# Nanobody variants against bacterial topoisomerase II

Target, bacterial topoisomerase II (possibly a single domain): MMETVRFRLNLSAEKMLAYYQGAAQQVVARASDGRRVQFPAQWLRRFVTAEGVTGLFEMRFGADRKLIDLQRIAD

Starting nanobody, numbered sequentially along the chain: QLQLVESGGGLVQAGGSLRLSCTASGSPNVMGWFRQGPGKEREFVAVILWDTGVAFYVDSVKGRFTISRDNAKNTLYLQMNSLKSEDTAVYYCAASLDWGFPNPYWGKGTRVTVSS

Modelled complex:
């Protein structure tokens, strides 16, 4: 059984520095359905710009709750 | 194994410029510069994501330092302008096969001295 969660991120460039300095490793966000989503910041690597990470994201994961896909679906 | 060779350090007057280089022997995901001033702990200076070229800097060097890379030469650069005495340090190239620097590979360091 596949599950999907959506959540918005607005991480500034300053907040992203914590991951590169080794001070932080996890991202926590609140999904649109109220669930708490926590995942390694490394999963955001391809979405990083000079402005940080922003947008609406969709995360899909399988029956064993392993990540299948993470996409930025809107601004 | 990832080996790093730095160059470009030296003595410069305040207000001057230097360009540091670091050549890597592998394919890192992230590279960056750290520095250690006299009697201080090693501190972060700048990082660049190798595949995208996106860069981040510590506040004290923003607008003065520029990190860049040349994918063809597998070389990291740090252009340092408007140098200040507090920039005096040994500058270390760092690289990681992960995202960020939990266990980086380090270069030997190159010394930068800024005289007033």
């Amino acid at each position: 059984m596949m599950e999907t969660v959506r959540f918005r991120l607005n991480l500034s460039a300053e907040k992203m520095l914590a991951y590169y300095q080794g001070a932080a490793q996890q991202v926590v966000a609140r999904a649109s359905d109220g669930r708490r989503v926590q995942f390694p910041a490394q999963w955001l690597r391809r979405f990083v710009t000079a402005e940080g990470v922003t947008g609406l994201f969709e995360m899909r994961f399988g029956a064993d709750r392993k990540l299948i896909d993470l996409q930025r679906i809107a601004d | 194994q990832l080996q790093l060779v730095e160059s470009g350090g030296g003595l410069v007057q305040a207000g001057g410029s230097l360009r540091l280089s670091c050549t890597a022997s592998g394919s890192p995901n992230v590279m960056g510069w750290f520095r250690q001033g006299p009697g201080k702990e090693r501190e972060f200076v700048a990082v660049i994501l190798w595949d995208t070229g996106v860069a981040f800097y510590v506040d004290s060097v923003k607008g003065r330092f520029t990190i860049s890379r040349d994918n063809a030469k597998n070389t990291l650069y740090l252009q340092m302008n408007s140098l200040k005495s507090e920039d005096t340090a040994v500058y270390y190239c760092a690289a990681s096969l992960d995202w960020g620097f939990p266990n980086p590979y380090w270069g030997k360091g190159t010394r930068v001295t800024v005289s007033s």

All structures and binding effects described here are computed predictions, not experimental measurements.

Round 1. The mutation is Asn29Ser, and the binder's predicted hold on the target is neither tighter nor looser. Neither the starting design nor this variant, altered in the first hypervariable loop, can be placed on the target with confidence, so there are no contacts to compare. The starting design remains the running best.

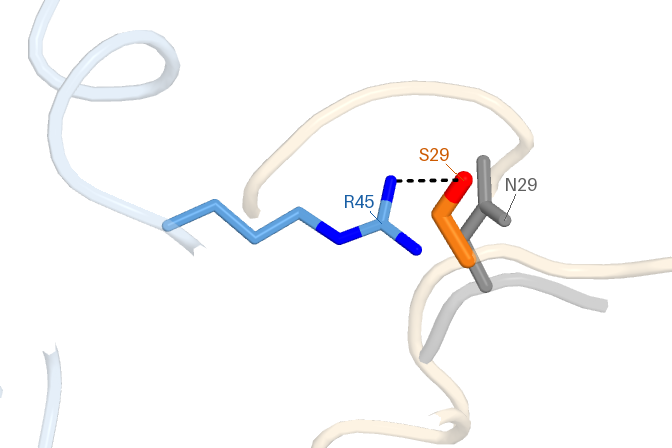
Asn29Ser beside target Arg45, with the old side chain in gray, the new one in orange and the target in blue. In every panel, a dashed line is a polar contact in that particular model; the text goes by what most predictions agree on, which may be fewer bonds.

Round 2. The predicted effect of Gly100Asp on binding, judged against the running best, is a reduction. A negatively charged side chain replaces a flexible glycine in the binder's third hypervariable loop. With no reliable binding geometry before or after, contacts cannot explain the decline, and the mutation is dropped.

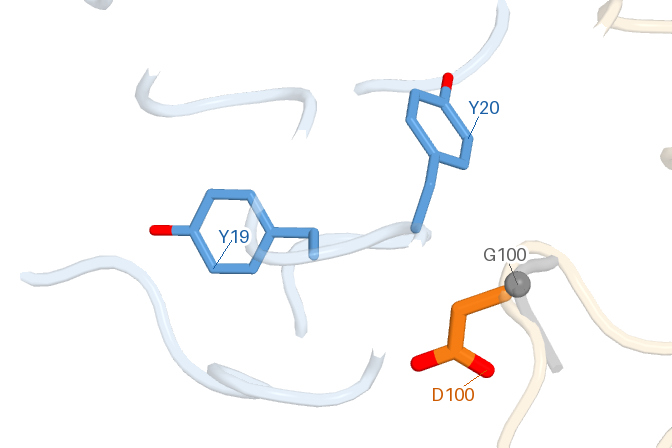
Gly100Asp with target Tyr19 and Tyr20.

Round 3. With Gly100Asn in place, the binder is predicted to outperform the running best. The complex now adopts a well-defined arrangement, in which Asn100 hydrogen-bonds to the backbone of target Tyr19 and rests against target Tyr20. A side-chain amide can donate a hydrogen bond to a backbone carbonyl, an ability that glycine and charged aspartate lack, and this may underlie the gain. Gly100Asn is carried forward.

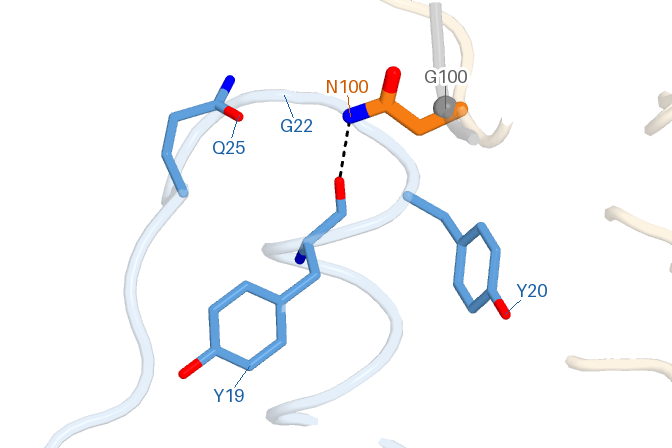
Gly100Asn with target Tyr19, Tyr20, Gly22 and Gln25.

Round 4. Ala55Leu makes the binder bind the target far worse in the prediction. Ala55 has no persistent contact with the target, yet leucine here leaves the binder without a dependable placement. The contacts do not account for this, although the larger side chain might disturb the nanobody's own packing. Alanine is retained.

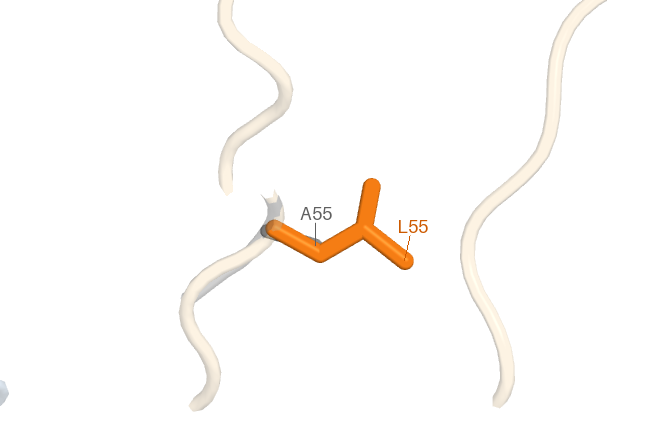
Ala55Leu, with no target residue near enough to be drawn.

Round 5. The modelled grip of the Phe56Lys variant on the target loosens sharply. In the running best, Phe56 lies against a largely nonpolar target patch formed by helical Ala13, Met16, Leu17 and Tyr20 together with loop residues Val48 and Ala50. With lysine, no convincing complex forms. Losing the broad ring and bringing a charge to this surface are both likely to be costly, and Phe56 stays.

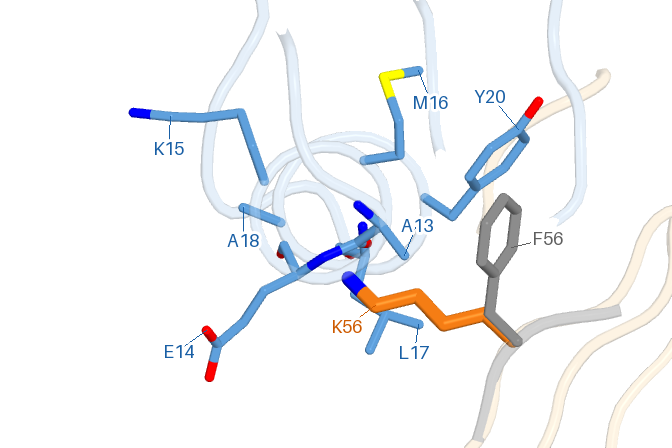
Phe56Lys, with the variant laid onto the earlier design's pose, near target residues including Ala13, Met16, Leu17 and Tyr20.

Round 6. For Phe101Trp, predicted binding deteriorates relative to the running best. Phe101 forms a backbone-to-backbone hydrogen bond with target Tyr20. Trp101 also bonds to that backbone and adds packing against target Gln21, while binder Val47 comes to touch Tyr20. However, binder Phe56 loses its contact with target Ala50. The bulkier ring may shift the binder in a way that costs more than the new contacts return. Phenylalanine is kept.

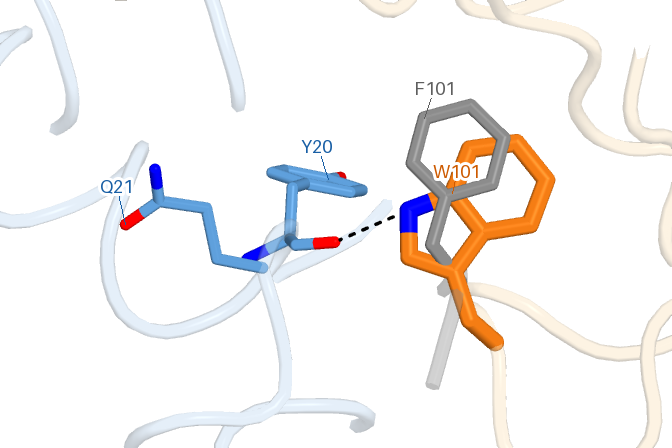
Phe101Trp with target Tyr20 and Gln21.

Round 7. The mutation is Trp99Phe, and the predicted hold on the target is much looser. Trp99, in the binder's third hypervariable loop, lies against target Tyr19, Tyr20, Ala41 and Gln42. Phenylalanine remains aromatic but is smaller and has no polar group, and the variant cannot be positioned reliably. Aromatic character alone appears insufficient here, and the running best is unchanged.

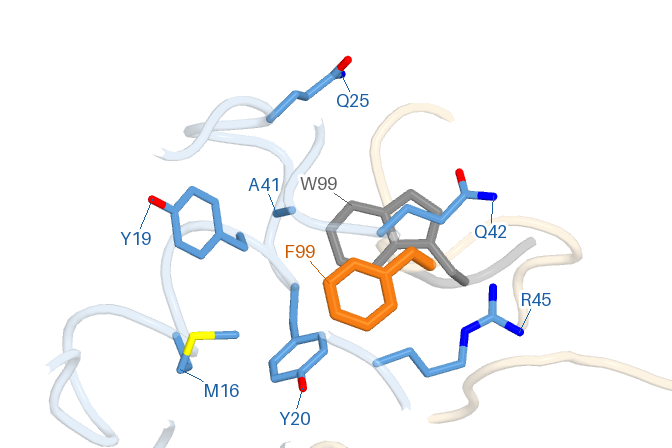
Trp99Phe among target residues including Tyr19, Tyr20, Ala41, Gln42 and Arg45.

Round 8. The computed effect of Trp99Ile on binding, judged against the running best, is a large reduction. A branched aliphatic group replaces the flat indole that meets target Tyr19 and Tyr20, and the binding geometry becomes uncertain. Simple hydrophobicity seems unable to stand in for the tryptophan contacts, and isoleucine is set aside.

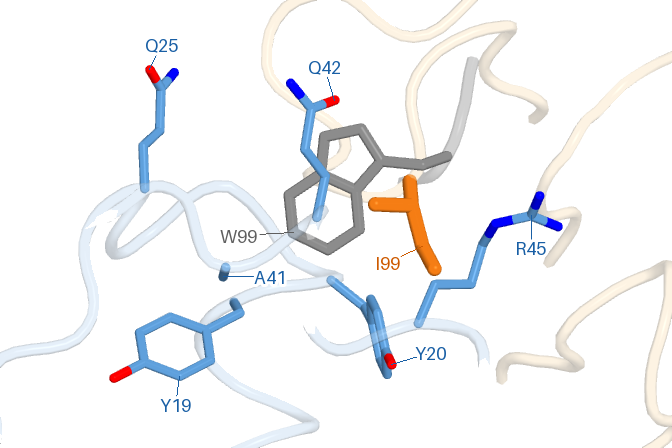
Trp99Ile with target Tyr19, Tyr20, Gln25, Ala41, Gln42 and Arg45.

Round 9. With Trp99Tyr in place, the binder is predicted to fall far short of the running best. Tyrosine offers both a ring and a hydrogen-bonding group, but no trustworthy interface replaces the one seen with tryptophan. Its hydroxyl, at the far end of a rigid ring, may be poorly placed for this site. The mutation is not retained.

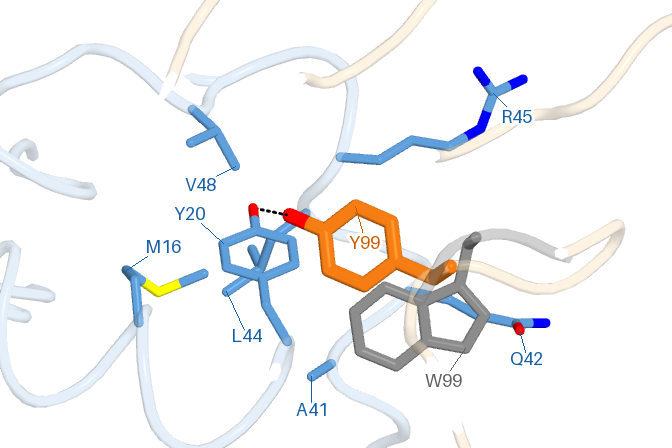
Trp99Tyr among target residues including Tyr20, Ala41, Gln42 and Arg45.

Round 10. Trp99His is expected to make the binder bind the target worse. The tryptophan packing against target Tyr19, Tyr20, Ala41 and Gln42 again gives way to an ill-defined complex. The decline is milder than with phenylalanine, isoleucine or tyrosine, which could mean that a compact polar group is better tolerated, though no contacts are available to confirm it. The running best still carries Gly100Asn alone.

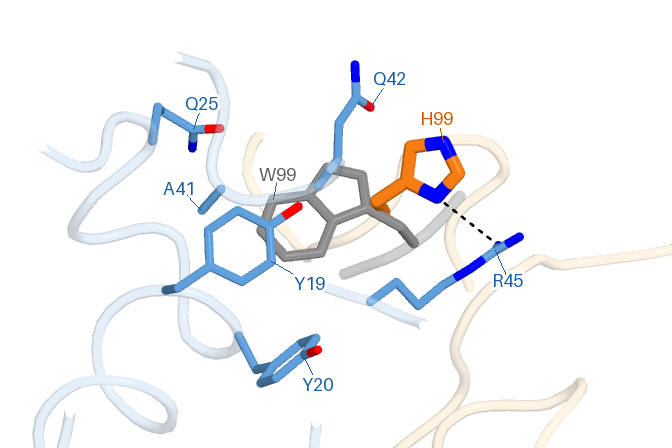
Trp99His with target Tyr19, Tyr20, Gln25, Ala41, Gln42 and Arg45.

Round 11. The predicted grip of the Asn100Gln variant on the target loosens. Glutamine preserves the amide with which Asn100 reaches the backbone of target Tyr19, but carries it one methylene farther out, and the binder no longer settles in a clear position. Side-chain length therefore appears to matter as well as chemistry. Asn100 is kept.

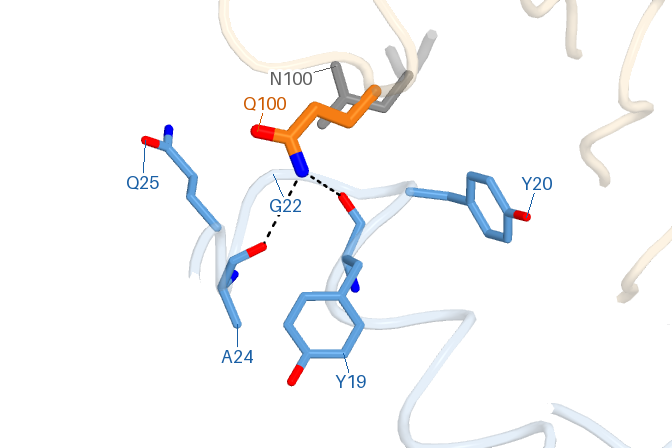
Asn100Gln with target Tyr19, Tyr20, Gly22, Ala24 and Gln25.

Round 12. For Pro102Leu, computed binding improves relative to the running best. Pro102 sits against Gly22 in a target loop, whereas Leu102 only grazes target Gly22 and Gln25. Such faint contacts do not explain the gain. One possibility is that removing the proline ring frees the binder's backbone, letting neighbouring positions fit better. The running best becomes Gly100Asn/Pro102Leu.

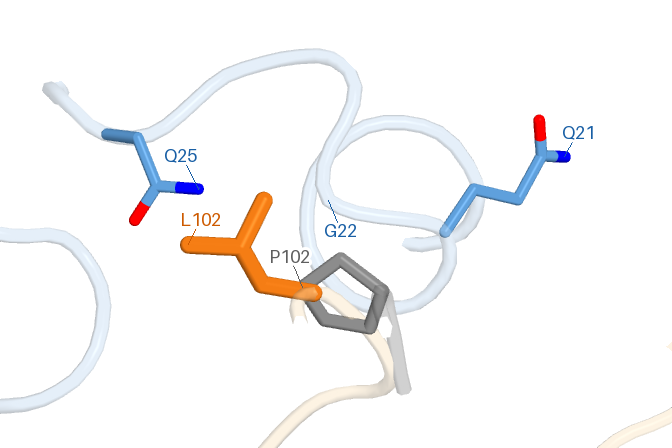
Pro102Leu with target Gln21, Gly22 and Gln25.

Round 13. The mutation is Leu49Asn, and the modelled hold on the target is looser. Leu49 nestles against target Tyr20 and Val48, part of the same patch that binder Phe56 covers. Asn49 loses Val48 and makes only glancing contact with Tyr20. A polar amide is probably a poor substitute for hydrocarbon on this surface, and leucine remains.

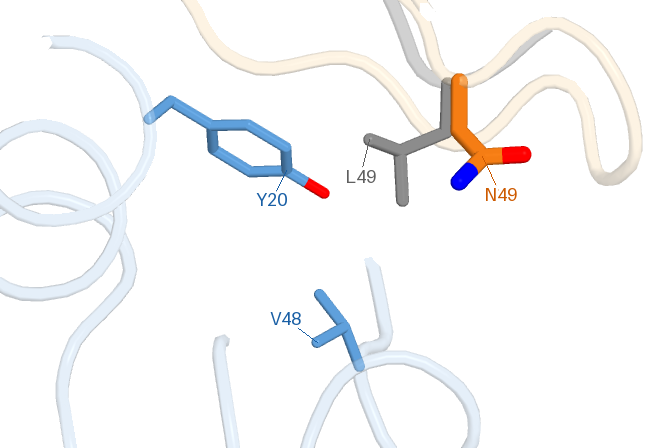
Leu49Asn with target Tyr20 and Val48.

Round 14. The predicted effect of Phe101Gly on binding, judged against the running best, is a severe reduction. The hydrogen bond from Phe101 to target Tyr20 uses only backbone atoms, so glycine could in principle keep it, yet the variant has no credible placement. The phenylalanine side chain may supply packing and restrain the loop in the shape that this bond requires. Phe101 is retained.

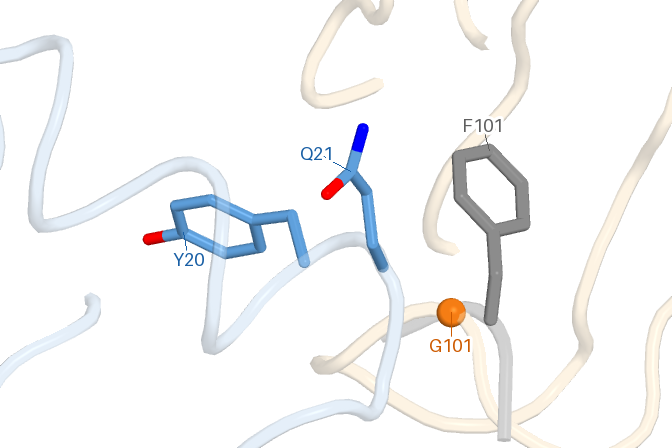
Phe101Gly with target Tyr20 and Gln21.

Round 15. Trp99Asp is predicted to make the binder bind the target far better. Asp99 gives up the tryptophan contacts with target Tyr20 and Ala41, but still touches Tyr19 and Gln42, and adds a hydrogen bond to Tyr19 and a salt bridge with target Arg45. Other binder residues also engage that arginine: Asn29 through a backbone hydrogen bond, Leu49 through packing and Asp51 through another salt bridge. A short anionic side chain probably suits this site because it complements the arginine's charge, as none of the other residues tried here can. Trp99Asp joins the running best.

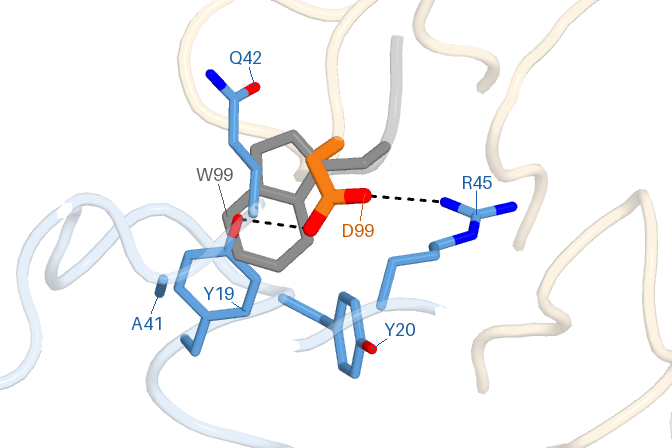
Trp99Asp with target Tyr19, Tyr20, Ala41, Gln42 and Arg45.

Round 16. The computed grip of the Asn100Asp variant on the target loosens greatly. In the running best, Asn100 hydrogen-bonds to the backbones of target Tyr19 and Ala24. Asp100 still lies against Tyr19 and Tyr20 but forms neither bond, and binder Phe101 loses its packing against target Gln21. Since the two side chains are almost identical in shape, the likely cause is the replacement of a hydrogen-bond donor with a negative charge near backbone carbonyls. Asparagine stays.

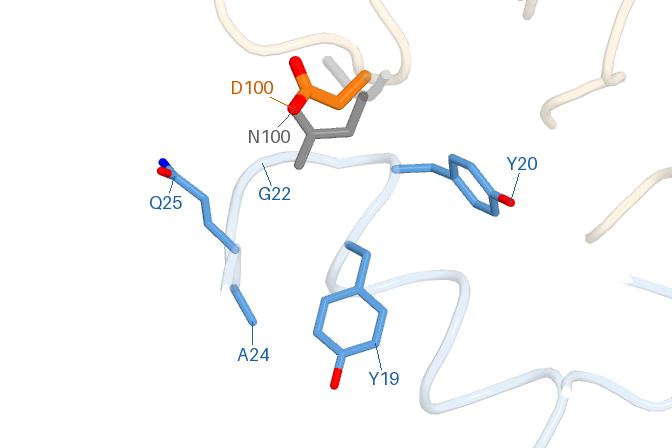
Asn100Asp with target Tyr19, Tyr20, Gly22, Ala24 and Gln25.

The best design overall is Trp99Asp/Gly100Asn/Pro102Leu. It is predicted to bind far better than the starting design, and its interface is modelled with confidence.

Final nanobody: QLQLVESGGGLVQAGGSLRLSCTASGSPNVMGWFRQGPGKEREFVAVILWDTGVAFYVDSVKGRFTISRDNAKNTLYLQMNSLKSEDTAVYYCAASLDDNFLNPYWGKGTRVTVSS

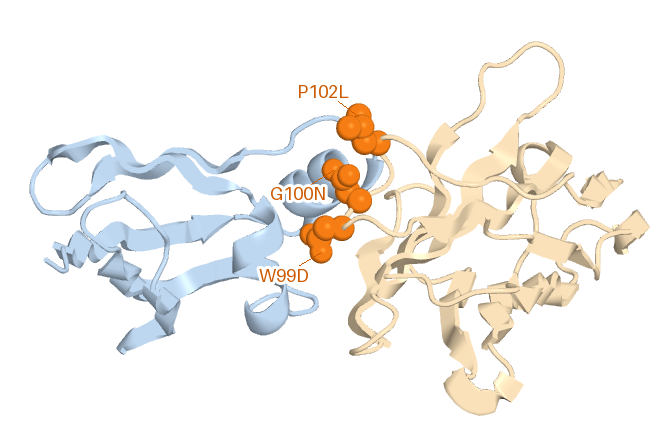
The whole final complex, with the target in pale blue, the binder in pale orange and the side chains that differ from the start as orange spheres.

The predictions favor a binder that combines nonpolar coverage with precisely placed polar groups. The target patch around Met16, Leu17, Tyr20 and Val48 is best met by hydrophobic side chains, namely aromatic Phe56 and aliphatic Leu49. Binder Val30, Phe44, Val47 and Val54 add surrounding contacts, although their importance is untested. Target Arg45 favors a short acidic residue at binder position 99, accompanied by Asp51. The target backbone at Tyr19 and Ala24 favors a short, neutral amide at position 100. Phenylalanine is preferred at position 101, where the binder's backbone pairs with that of target Tyr20, and leucine is preferred to proline at 102 despite making little contact.

The predictions disfavor lysine at binder position 56, asparagine at 49, leucine in place of Ala55, and either glycine or tryptophan at 101. They also disfavor trading Asp99 for an aromatic or aliphatic residue, or Asn100 for a longer or acidic one. Negative charge is thus expected to help where it meets target Arg45 and to hurt one residue later, where it faces the target backbone.